A Nanobody on a CHC2-Type Zinc Finger Domain: Reading an Interface Through Its Mutations

The target is the zinc finger CHC2-type domain-containing protein from Streptosporangium minutum, and the binder is a nanobody, a single antibody domain of 123 residues. No binding has been measured here: every structure and every outcome below is computed. Residues are numbered sequentially along each chain as shown, not by an antibody scheme.

Target sequence: MLRRRPHDRTRPAQERLTHEGITVINTFSDREIFLIQRASPIDGIVSDYVPLHRTDDGHLAGPCPFQPKDSTHEIKVLPQRGLWICFGCVDGGDVIGFIRKRHNLTYVQAAERLLRELDDVR

Starting nanobody sequence: QVKLEESGGGSVQAGGSLRLSCAASGHISSNSVMGWFRQVPGKEREGVARILLGGGDTWYADSVRDRFTISQDNAKNTVYLQMNSLKLEDTAIYYCTLSNLSGGSYFRDLAVWGQGTQVTVSS

Predicted starting complex, target first:
């Protein structure tokens, strides 16, 4: 079961962001982030946005969801490493990074979105 | 802090070959992509070739596919670009790049760039 730490429920993220642009942008502990990542497999999450097919190297690939439809860019997904990569975009990351980029969110907002999706299934 | 040290550039006759090297020093994430961009003065930089360290996944621009080969020496954090059948249009400044794909607790897309090495192809 993935949860925010108890004290995070009583403090708005804004209070943690009062330092001069040095962003404490993460209201989740490192353990909470790890559990969100583990519960949100990159291949399952990406496949909700674009069709994925298996490639000869044992990874997955599909159309890049960050580019116009007439783009030739592909997204590659490496489930065992928890990574996505678009070499054409020169971009990549983990599942939280994918959601952040796909929906133009902050890191914390992307993590919160993934956590809500887990709770909704349960 | 990561530093990139490029070598292997120079002048060559069309149809010839060159091999570029790029060594990364400092702490290198296990989820790093290294590769090459090139730039002709007055034009936009374009990607040439990239490789996922450790995994071996590669990418090539269509203009260089089948002529250029990117490879890695995992023990040395070094990538090589073998450039065969060079053409006049391959003349450019070639920049080595390193990008870390770690997503940890923070968002970040950070690329490190080398100083560039000139490749000149003449007829």
């Amino acid at each position: 079961m993935l949860r925010r730490r108890p004290h995070d429920r009583t403090r708005p993220a804004q209070e943690r962001l009062t330092h001069e642009g040095i962003t404490v942008i993460n209201t989740f502990s490192d353990r909470e982030i790890f559990l969100i990542q583990r519960a949100s497999p990159i291949d399952g999450i990406v496949s909700d946005y674009v069709p994925l097919h298996r490639t000869d190297d044992g990874h997955l690939a599909g159309p890049c969801p960050f580019q116009p439809k007439d783009s030739t860019h592909e997204i590659k997904v490496l489930p065992q490493r928890g990574l996505w990569i678009c070499f054409g975009c020169v971009d990549g990351g983990d599942v939280i990074g994918f959601i952040r980029k796909r929906h133009n969110l902050t890191y914390v907002q992307a993590a919160e979105r993934l956590l809500r999706e887990l709770d909704d299934v349960r | 802090q990561v530093k990139l040290e490029e070598s292997g550039g120079g002048s060559v006759q069309a149809g010839g070959s060159l091999r570029l090297s790029c060594a990364a020093s400092g702490h290198i994430s296990s989820n790093s992509v290294m590769g090459w961009f090139r730039q002709v003065p007055g034009k936009e930089r374009e990607g040439v070739a990239r490789i996922l360290l450790g995994g071996g996944d590669t990418w090539y621009a269509d203009s260089v596919r089948d002529r250029f080969t990117i490879s890695q020496d995992n023990a040395k954090n070094t990538v090589y670009l073998q450039m065969n059948s060079l053409k006049l249009e391959d003349t450019a400044i070639y920049y080595c790049t390193l990008s870390n794909l770690s997503g940890g607790s923070y968002f970040r897309d950070l690329a490190v760039w080398g100083q560039g090495t000139q490749v000149t192809v003449s007829s």

In the starting model, all three binding loops (CDRs) of the nanobody meet the target. From CDR1, the backbone of Ser30 and the side chain of Asn31 hydrogen-bond to the target's Arg81, Asn31 also rests against the target's Leu83, and Val33 meets its Phe87. From CDR2, Leu52 lies against the target's Arg81 and Ile85, while Arg50 and Trp59 both contact Phe87. Asp57, also in CDR2, forms a salt bridge with the target's Lys76 and a hydrogen bond with its His59, but sits near the target's own Asp57. From CDR3, Leu101 covers the target's Ile85 and Gly92. The framework residue Phe37 touches Val90. This design is the first reference; each mutant is built on the reference of the moment and compared with it.

The first mutant is D57I + R108G + D109G. The binder's Asp57 has the mixed surroundings just described, while Arg108 and Asp109, late in CDR3, have no lasting contact with the target. The model says that D57I + R108G + D109G strengthens the interface with the target, and this mutant becomes the reference. Ile57 now lies against the target's His59, Leu78 and Phe87. A likely reason is that an uncharged, greasy side chain suits Leu78 and Phe87 and ends the repulsion from the target's Asp57, although the salt bridge is lost. The two new glycines still touch nothing steadily, and their share cannot be separated. Elsewhere, the backbones of Leu101, Gly103 and Gly104 gain hydrogen bonds to the target's Asp94.

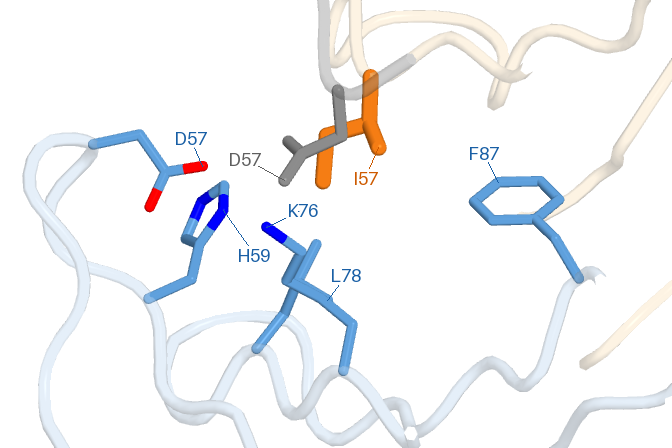
Close-up of D57I, with the old side chain in gray, the new one in orange and the target's residues, among them His59, Lys76, Leu78 and Phe87, in blue. The close-ups each come from a single predicted structure, whose polar contacts are dashed; the discussion ignores those that don't recur across predictions.

The next mutant is G55D + L110F. Gly55 in CDR2 makes only slight contact with the target's Arg81, and Leu110 in CDR3 has no steady partner. Relative to the reference, G55D + L110F is likely detrimental to binding the target, and the reference stays as it was. Asp55 does form a salt bridge with Arg81, as opposite charges should. Yet the backbone hydrogen bonds from Leu53 to Arg81 and from Gly103 to Asp94 disappear, so the new attraction may not repay what is lost. Phe110 finds no steady contact.

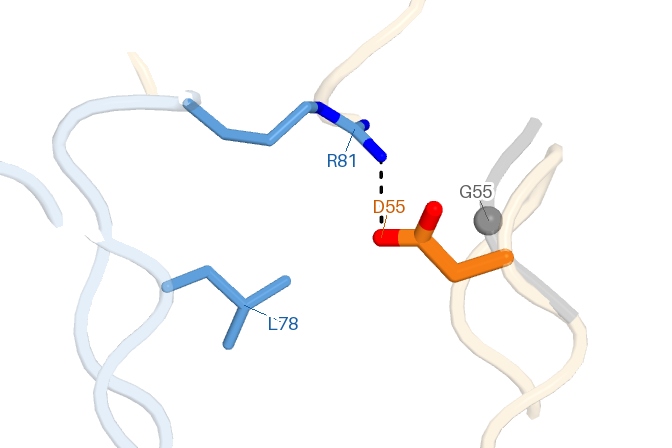
Close-up of G55D near the target's Leu78 and Arg81.

The next mutant is N31L + Y106F. Asn31 hydrogen-bonds to the target's Arg81 and rests against Leu83; Tyr106 in CDR3 lies against the target's Asp91 and Arg100. Judged against the reference, the N31L + Y106F variant's predicted hold on the target is far looser, and it is set aside. Leu31 keeps Leu83 but, having no polar group, cannot hydrogen-bond to Arg81, a likely part of the loss. Phe106 moves to the target's Leu83, Gly92 and Gly93, with a backbone hydrogen bond to Gly92, while Leu101 loses its contacts with Ile85 and Gly92 and its backbone bond to Asp94. The two mutations are not separated.

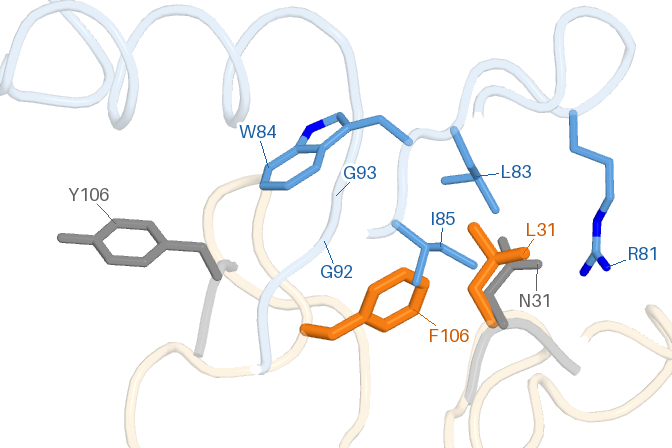
Close-up of N31L and Y106F, with the old binder laid onto the new pose, near the target's Arg81, Leu83, Ile85 and Gly92.

The next mutant is L52I + S105G. Leu52 lies against the target's Arg81 and Ile85, and Ser105 in CDR3 lightly touches Gly92, Gly93 and Arg100. The predicted call on L52I + S105G is that it greatly reduces binding, so the reference is kept. The binding pose shifts. Ile52 has only slight contact with Arg81 and Ile85, and Ser30 loses its backbone hydrogen bond to Arg81. Gly105 gains a backbone bond to Asp94. Isoleucine is as greasy as leucine but branches nearer the backbone, so shape rather than polarity may matter at position 52, though S105G could contribute.

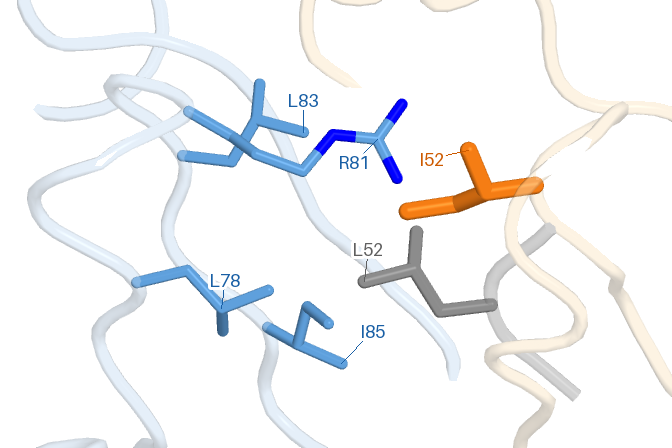
Close-up of L52I near the target's Leu78, Arg81, Leu83 and Ile85.

The next mutant is S30T + G55S + G103L. Ser30 hydrogen-bonds to the target's Arg81 through its backbone, Gly55 brushes the same arginine, and Gly103 in CDR3 makes a backbone hydrogen bond to Asp94. If the binder is given S30T + G55S + G103L, it will likely bind the target worse, and the reference does not change. Thr30 keeps the bond to Arg81, Ser55 makes only light contacts, and Leu103 exchanges its bond to Asp94 for contact with the target's His19. The pose shifts, and Leu52 loses Ile85, which may be part of the cost. Which mutation is responsible remains open.

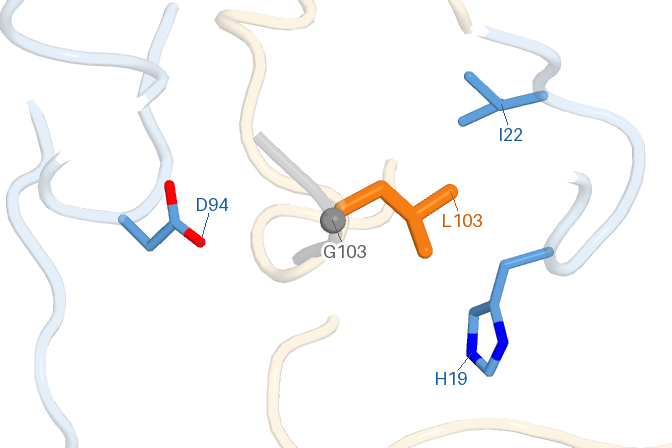
Close-up of G103L near the target's His19, Ile22 and Asp94.

The next mutant is N31V + S102R. Asn31 has its hydrogen bond to the target's Arg81 and its contact with Leu83, while Ser102 in CDR3 only grazes Asp94. The model says that N31V + S102R greatly weakens the interface with the target, and the reference stands. Val31 still meets Leu83 but, being nonpolar, leaves Arg81 without its hydrogen bond, a likely contributor. Arg102 finds no steady partner, and the backbone hydrogen bonds from Leu101, Gly103 and Gly104 to Asp94 all vanish.

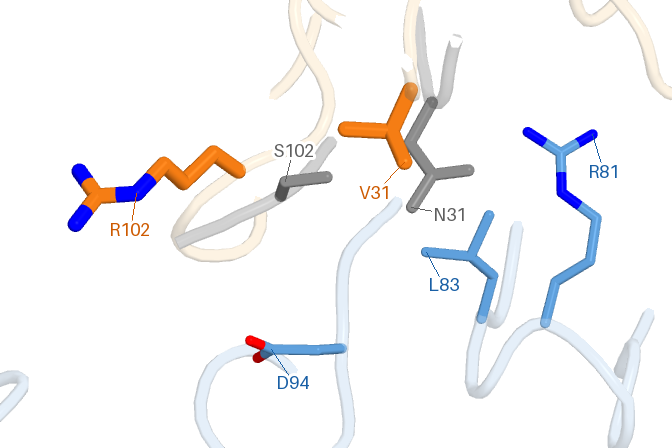
Close-up of N31V and S102R near the target's Arg81, Leu83 and Asp94.

The next mutant is L52V + L101E. Leu52 covers the target's Arg81 and Ile85; Leu101 sits among Leu83, Ile85, Gly92 and Gly93 and shares a backbone hydrogen bond with Asp94. Relative to the reference, L52V + L101E is likely strongly detrimental to binding the target, and it is not carried forward. The model no longer settles on a trustworthy arrangement, so no new contacts can be read. A charged glutamate is a poor match for the greasy Leu83 and Ile85, which is a plausible reason, but the part played by L52V is unknown.

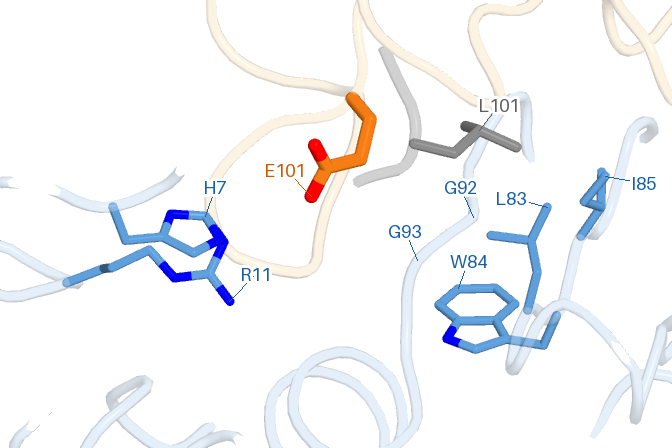
Close-up of L101E, with the target's Leu83, Ile85, Gly92 and Gly93 among the residues drawn.

The next mutant is G103L + G104A. Gly103 makes a backbone hydrogen bond to the target's Asp94, and the backbone of Gly104 bonds to both Asp94 and Arg100. Judged against the reference, the G103L + G104A variant's predicted hold on the target is firmer, and it becomes the new reference. Leu103 lies against His19, while Ala104 keeps only the bond to Arg100. The pose shifts: Val33 regains Phe87, and the side chain of Ser105 now hydrogen-bonds to Asp94, both to its side chain and to its backbone. These gains may outweigh the lost backbone bonds. G103L also appeared in a weaker mutant, so its effect seems to depend on its company.

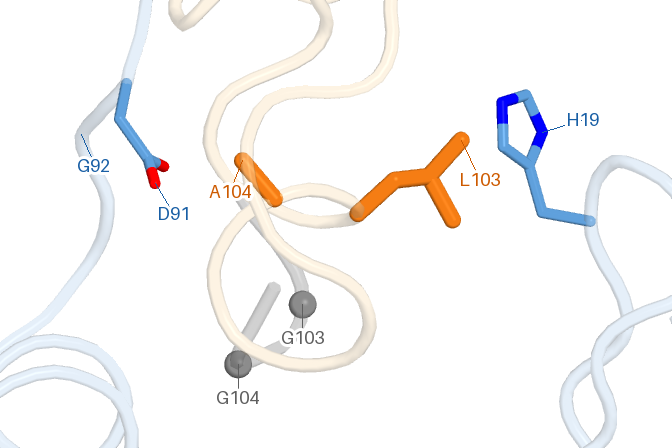
Close-up of G103L and G104A, with the old binder laid onto the new pose, near the target's His19, Asp91 and Gly92.

The next mutant is I57L + S105W. Ile57 lies against the target's His59, Lys76, Leu78 and Phe87, and Ser105 holds Asp94 through its side chain and Arg100 through its backbone. The predicted call on I57L + S105W is that it reduces binding, so the reference remains. Leu57 keeps all its neighbors except His59. Trp105 spreads over the target's Ile33, Asp94 and Tyr107, but the hydrogen bonds of Ser105 are gone, and losing them is a likely cost.

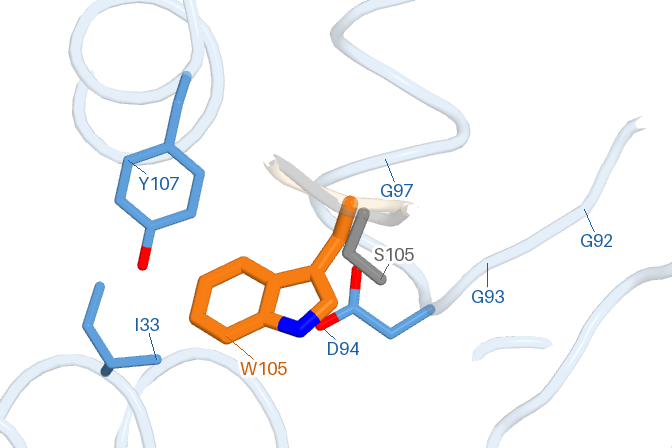
Close-up of S105W near the target's Ile33, Asp94 and Tyr107.

The next mutant is S30D + L53I. Ser30 bonds to the target's Arg81 through its backbone, and Leu53 in CDR2 only skims that arginine. If the binder is given S30D + L53I, it will likely bind the target no differently, and the reference is kept. Asp30 retains the backbone bond and Ile53 the same light touch. The contacts around Arg81 hardly change, which fits the result.

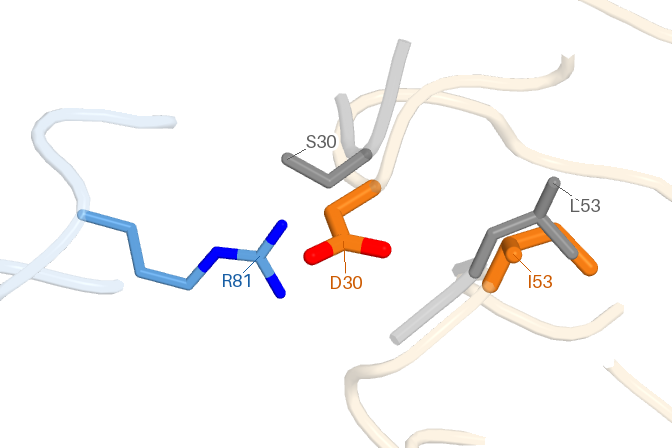
Close-up of S30D and L53I near the target's Arg81.

The next mutant is S99T + S102E. Ser99, at the start of CDR3, lightly touches the target's Val90, and Ser102 has no steady contact. The model says that S99T + S102E strengthens the interface with the target, and the mutant becomes the reference. Thr99 and Glu102 behave much as the serines did. The backbone of Leu53 regains its hydrogen bond to Arg81, while Ile57 loses Lys76. These small changes do not really explain the gain.

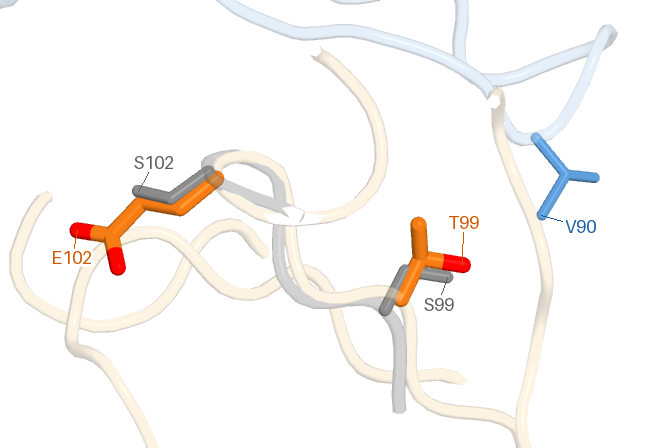
Close-up of S99T and S102E near the target's Val90.

The next mutant is N31Y + L52K. Asn31 hydrogen-bonds to the target's Arg81 and meets Leu83, and Leu52 lies against Arg81 and Ile85. Relative to the reference, N31Y + L52K is likely strongly detrimental to binding the target, and the reference is unchanged. Tyr31 keeps only Leu83. Lys52 still reaches Ile85 but brings a positive charge close to the positive Arg81, a likely source of repulsion. The backbone bonds from Ser30 and Leu53 to Arg81 are lost as well.

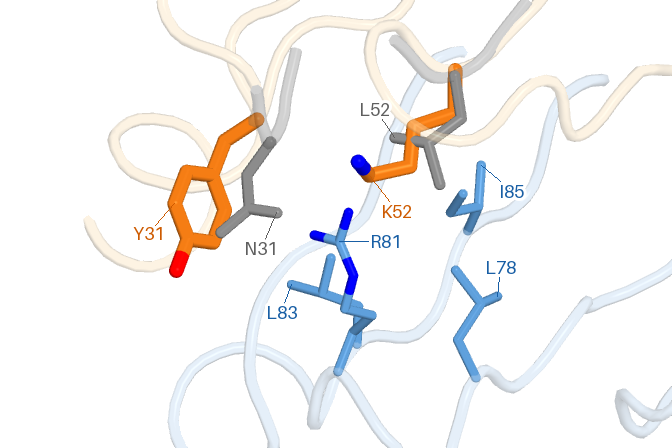
Close-up of N31Y and L52K near the target's Leu78, Arg81, Leu83 and Ile85.

The next mutant is L53T + L110V. Leu53 makes its backbone hydrogen bond to the target's Arg81, and Leu110 now lies against His19 and Glu20. Judged against the reference, the L53T + L110V variant's predicted hold on the target is neither firmer nor looser, and the reference stays. Thr53 only grazes Arg81, and the smaller Val110 only grazes Glu20. Both residues lose contacts without a predicted penalty, so these contacts may contribute little.

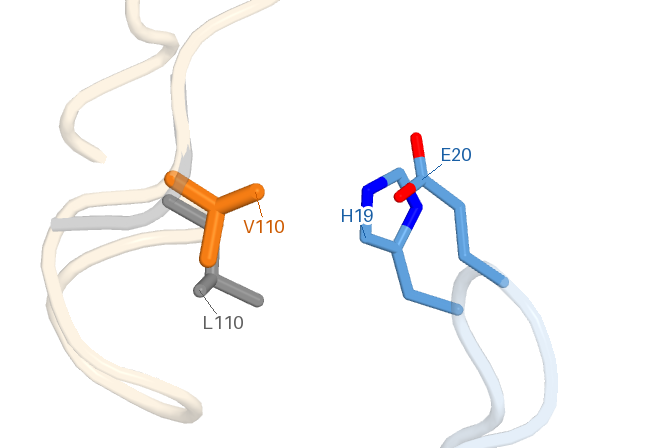
Close-up of L110V near the target's His19 and Glu20.

The next mutant is R50V + A104W. Arg50 in CDR2 lies against the target's Phe87, and Ala104 bonds to Arg100 through its backbone. The predicted call on R50V + A104W is that it greatly reduces binding, and the reference is retained. Val50 still meets Phe87, and Trp104 keeps the backbone bond while adding contact with Val90 and Asp91. Meanwhile Asn31 loses Leu83, Val33 loses Phe87 and Leu53 loses its bond to Arg81. The bulk of tryptophan may disturb the neighboring fit, but R50V is not ruled out.

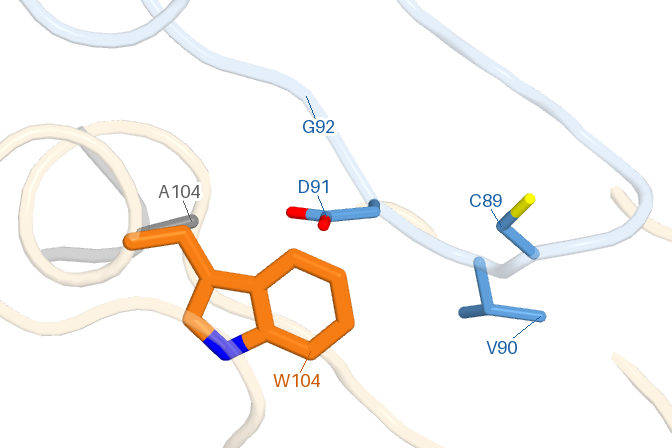
Close-up of A104W near the target's Val90, Asp91 and Gly92.

The next mutant is L101G + G108S. Leu101 covers the target's Leu83, Ile85 and Gly92, and Gly108 lightly touches Asp91 and Arg100. If the binder is given L101G + G108S, it will likely bind the target far worse, and the reference stands. Gly101, without a side chain, has no steady contact, and the loss of that greasy cover is the likeliest reason. Ser108 gains a hydrogen bond to Asp94, but the pose shifts and Leu103 leaves His19.

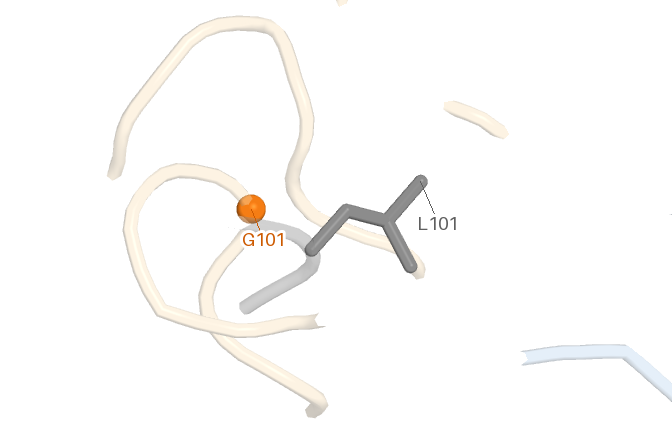
Close-up of L101G, with the old binder laid onto the new pose and no target residue close enough to be drawn.

The next mutant is T99A + F107M. Thr99 lightly touches the target's Val90, while Phe107 in CDR3 spans Leu17, Thr18, His19, Ile22 and Val24. The model says that T99A + F107M weakens the interface with the target, and the reference is not replaced. Ala99 keeps its light touch, but Met107 meets only Ile22 and Val24. Methionine lacks the broad aromatic ring of phenylalanine, which may explain the narrower contact.

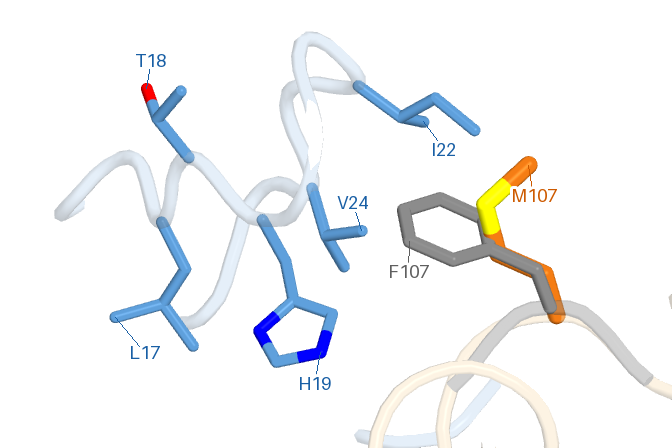
Close-up of F107M near the target's Leu17, Thr18, His19, Ile22 and Val24.

The best design overall is therefore the S99T + S102E mutant, which also carries D57I, R108G, D109G, G103L and G104A. It is predicted to bind far better than the starting nanobody, and its modelled interface is confident.

Final nanobody sequence: QVKLEESGGGSVQAGGSLRLSCAASGHISSNSVMGWFRQVPGKEREGVARILLGGGITWYADSVRDRFTISQDNAKNTVYLQMNSLKLEDTAIYYCTLTNLELASYFGGLAVWGQGTQVTVSS

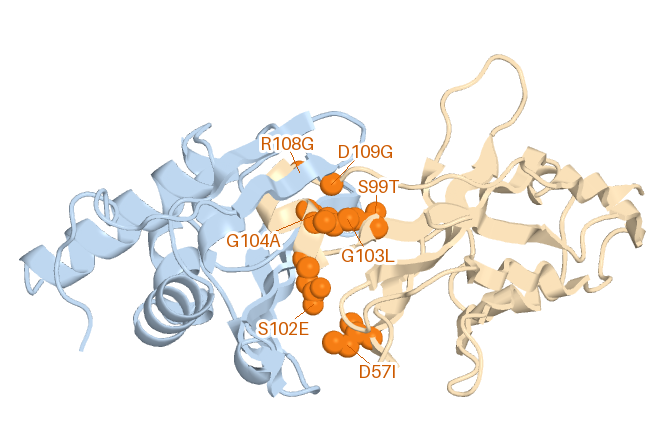
The whole final complex, with the target in pale blue, the binder in pale orange and the side chains that differ from the start as orange spheres.

What does this target want from a binder? The predictions favor a greasy center flanked by precise polar contacts. Binder position 101 calls for leucine against the target's Leu83 and Ile85; both mutants that replace it, with glutamate or glycine, fall far behind. Position 52 also favors leucine, since the mutants with isoleucine, valine or lysine there all do much worse, and a positive charge beside Arg81 is best avoided. Position 31 favors asparagine, which can both hydrogen-bond to Arg81 and touch Leu83; leucine, valine and tyrosine keep only the second contact. Each of these changes came with a partner, so the pattern is stronger than any single case.

At position 57, a greasy side chain facing Leu78 and Phe87 looks better than aspartate, though that change was never tested alone. Position 107 favors a broad aromatic side chain over the strand residues from Leu17 to Val24, and position 105 a small polar one that can hold Asp94, again with partners clouding the evidence. Leucine at 103 appears useful only in the right setting. Large side chains at 104 and additions at Gly55 are best treated with caution. Positions 30 and 53 look more forgiving, as aspartate at 30 and isoleucine or threonine at 53 appear in mutants predicted to match their reference. The broader lesson is that a new contact, even a salt bridge, is no gain by itself: the predictions favor changes that leave the contacts around Arg81, Leu83 and Ile85 in place.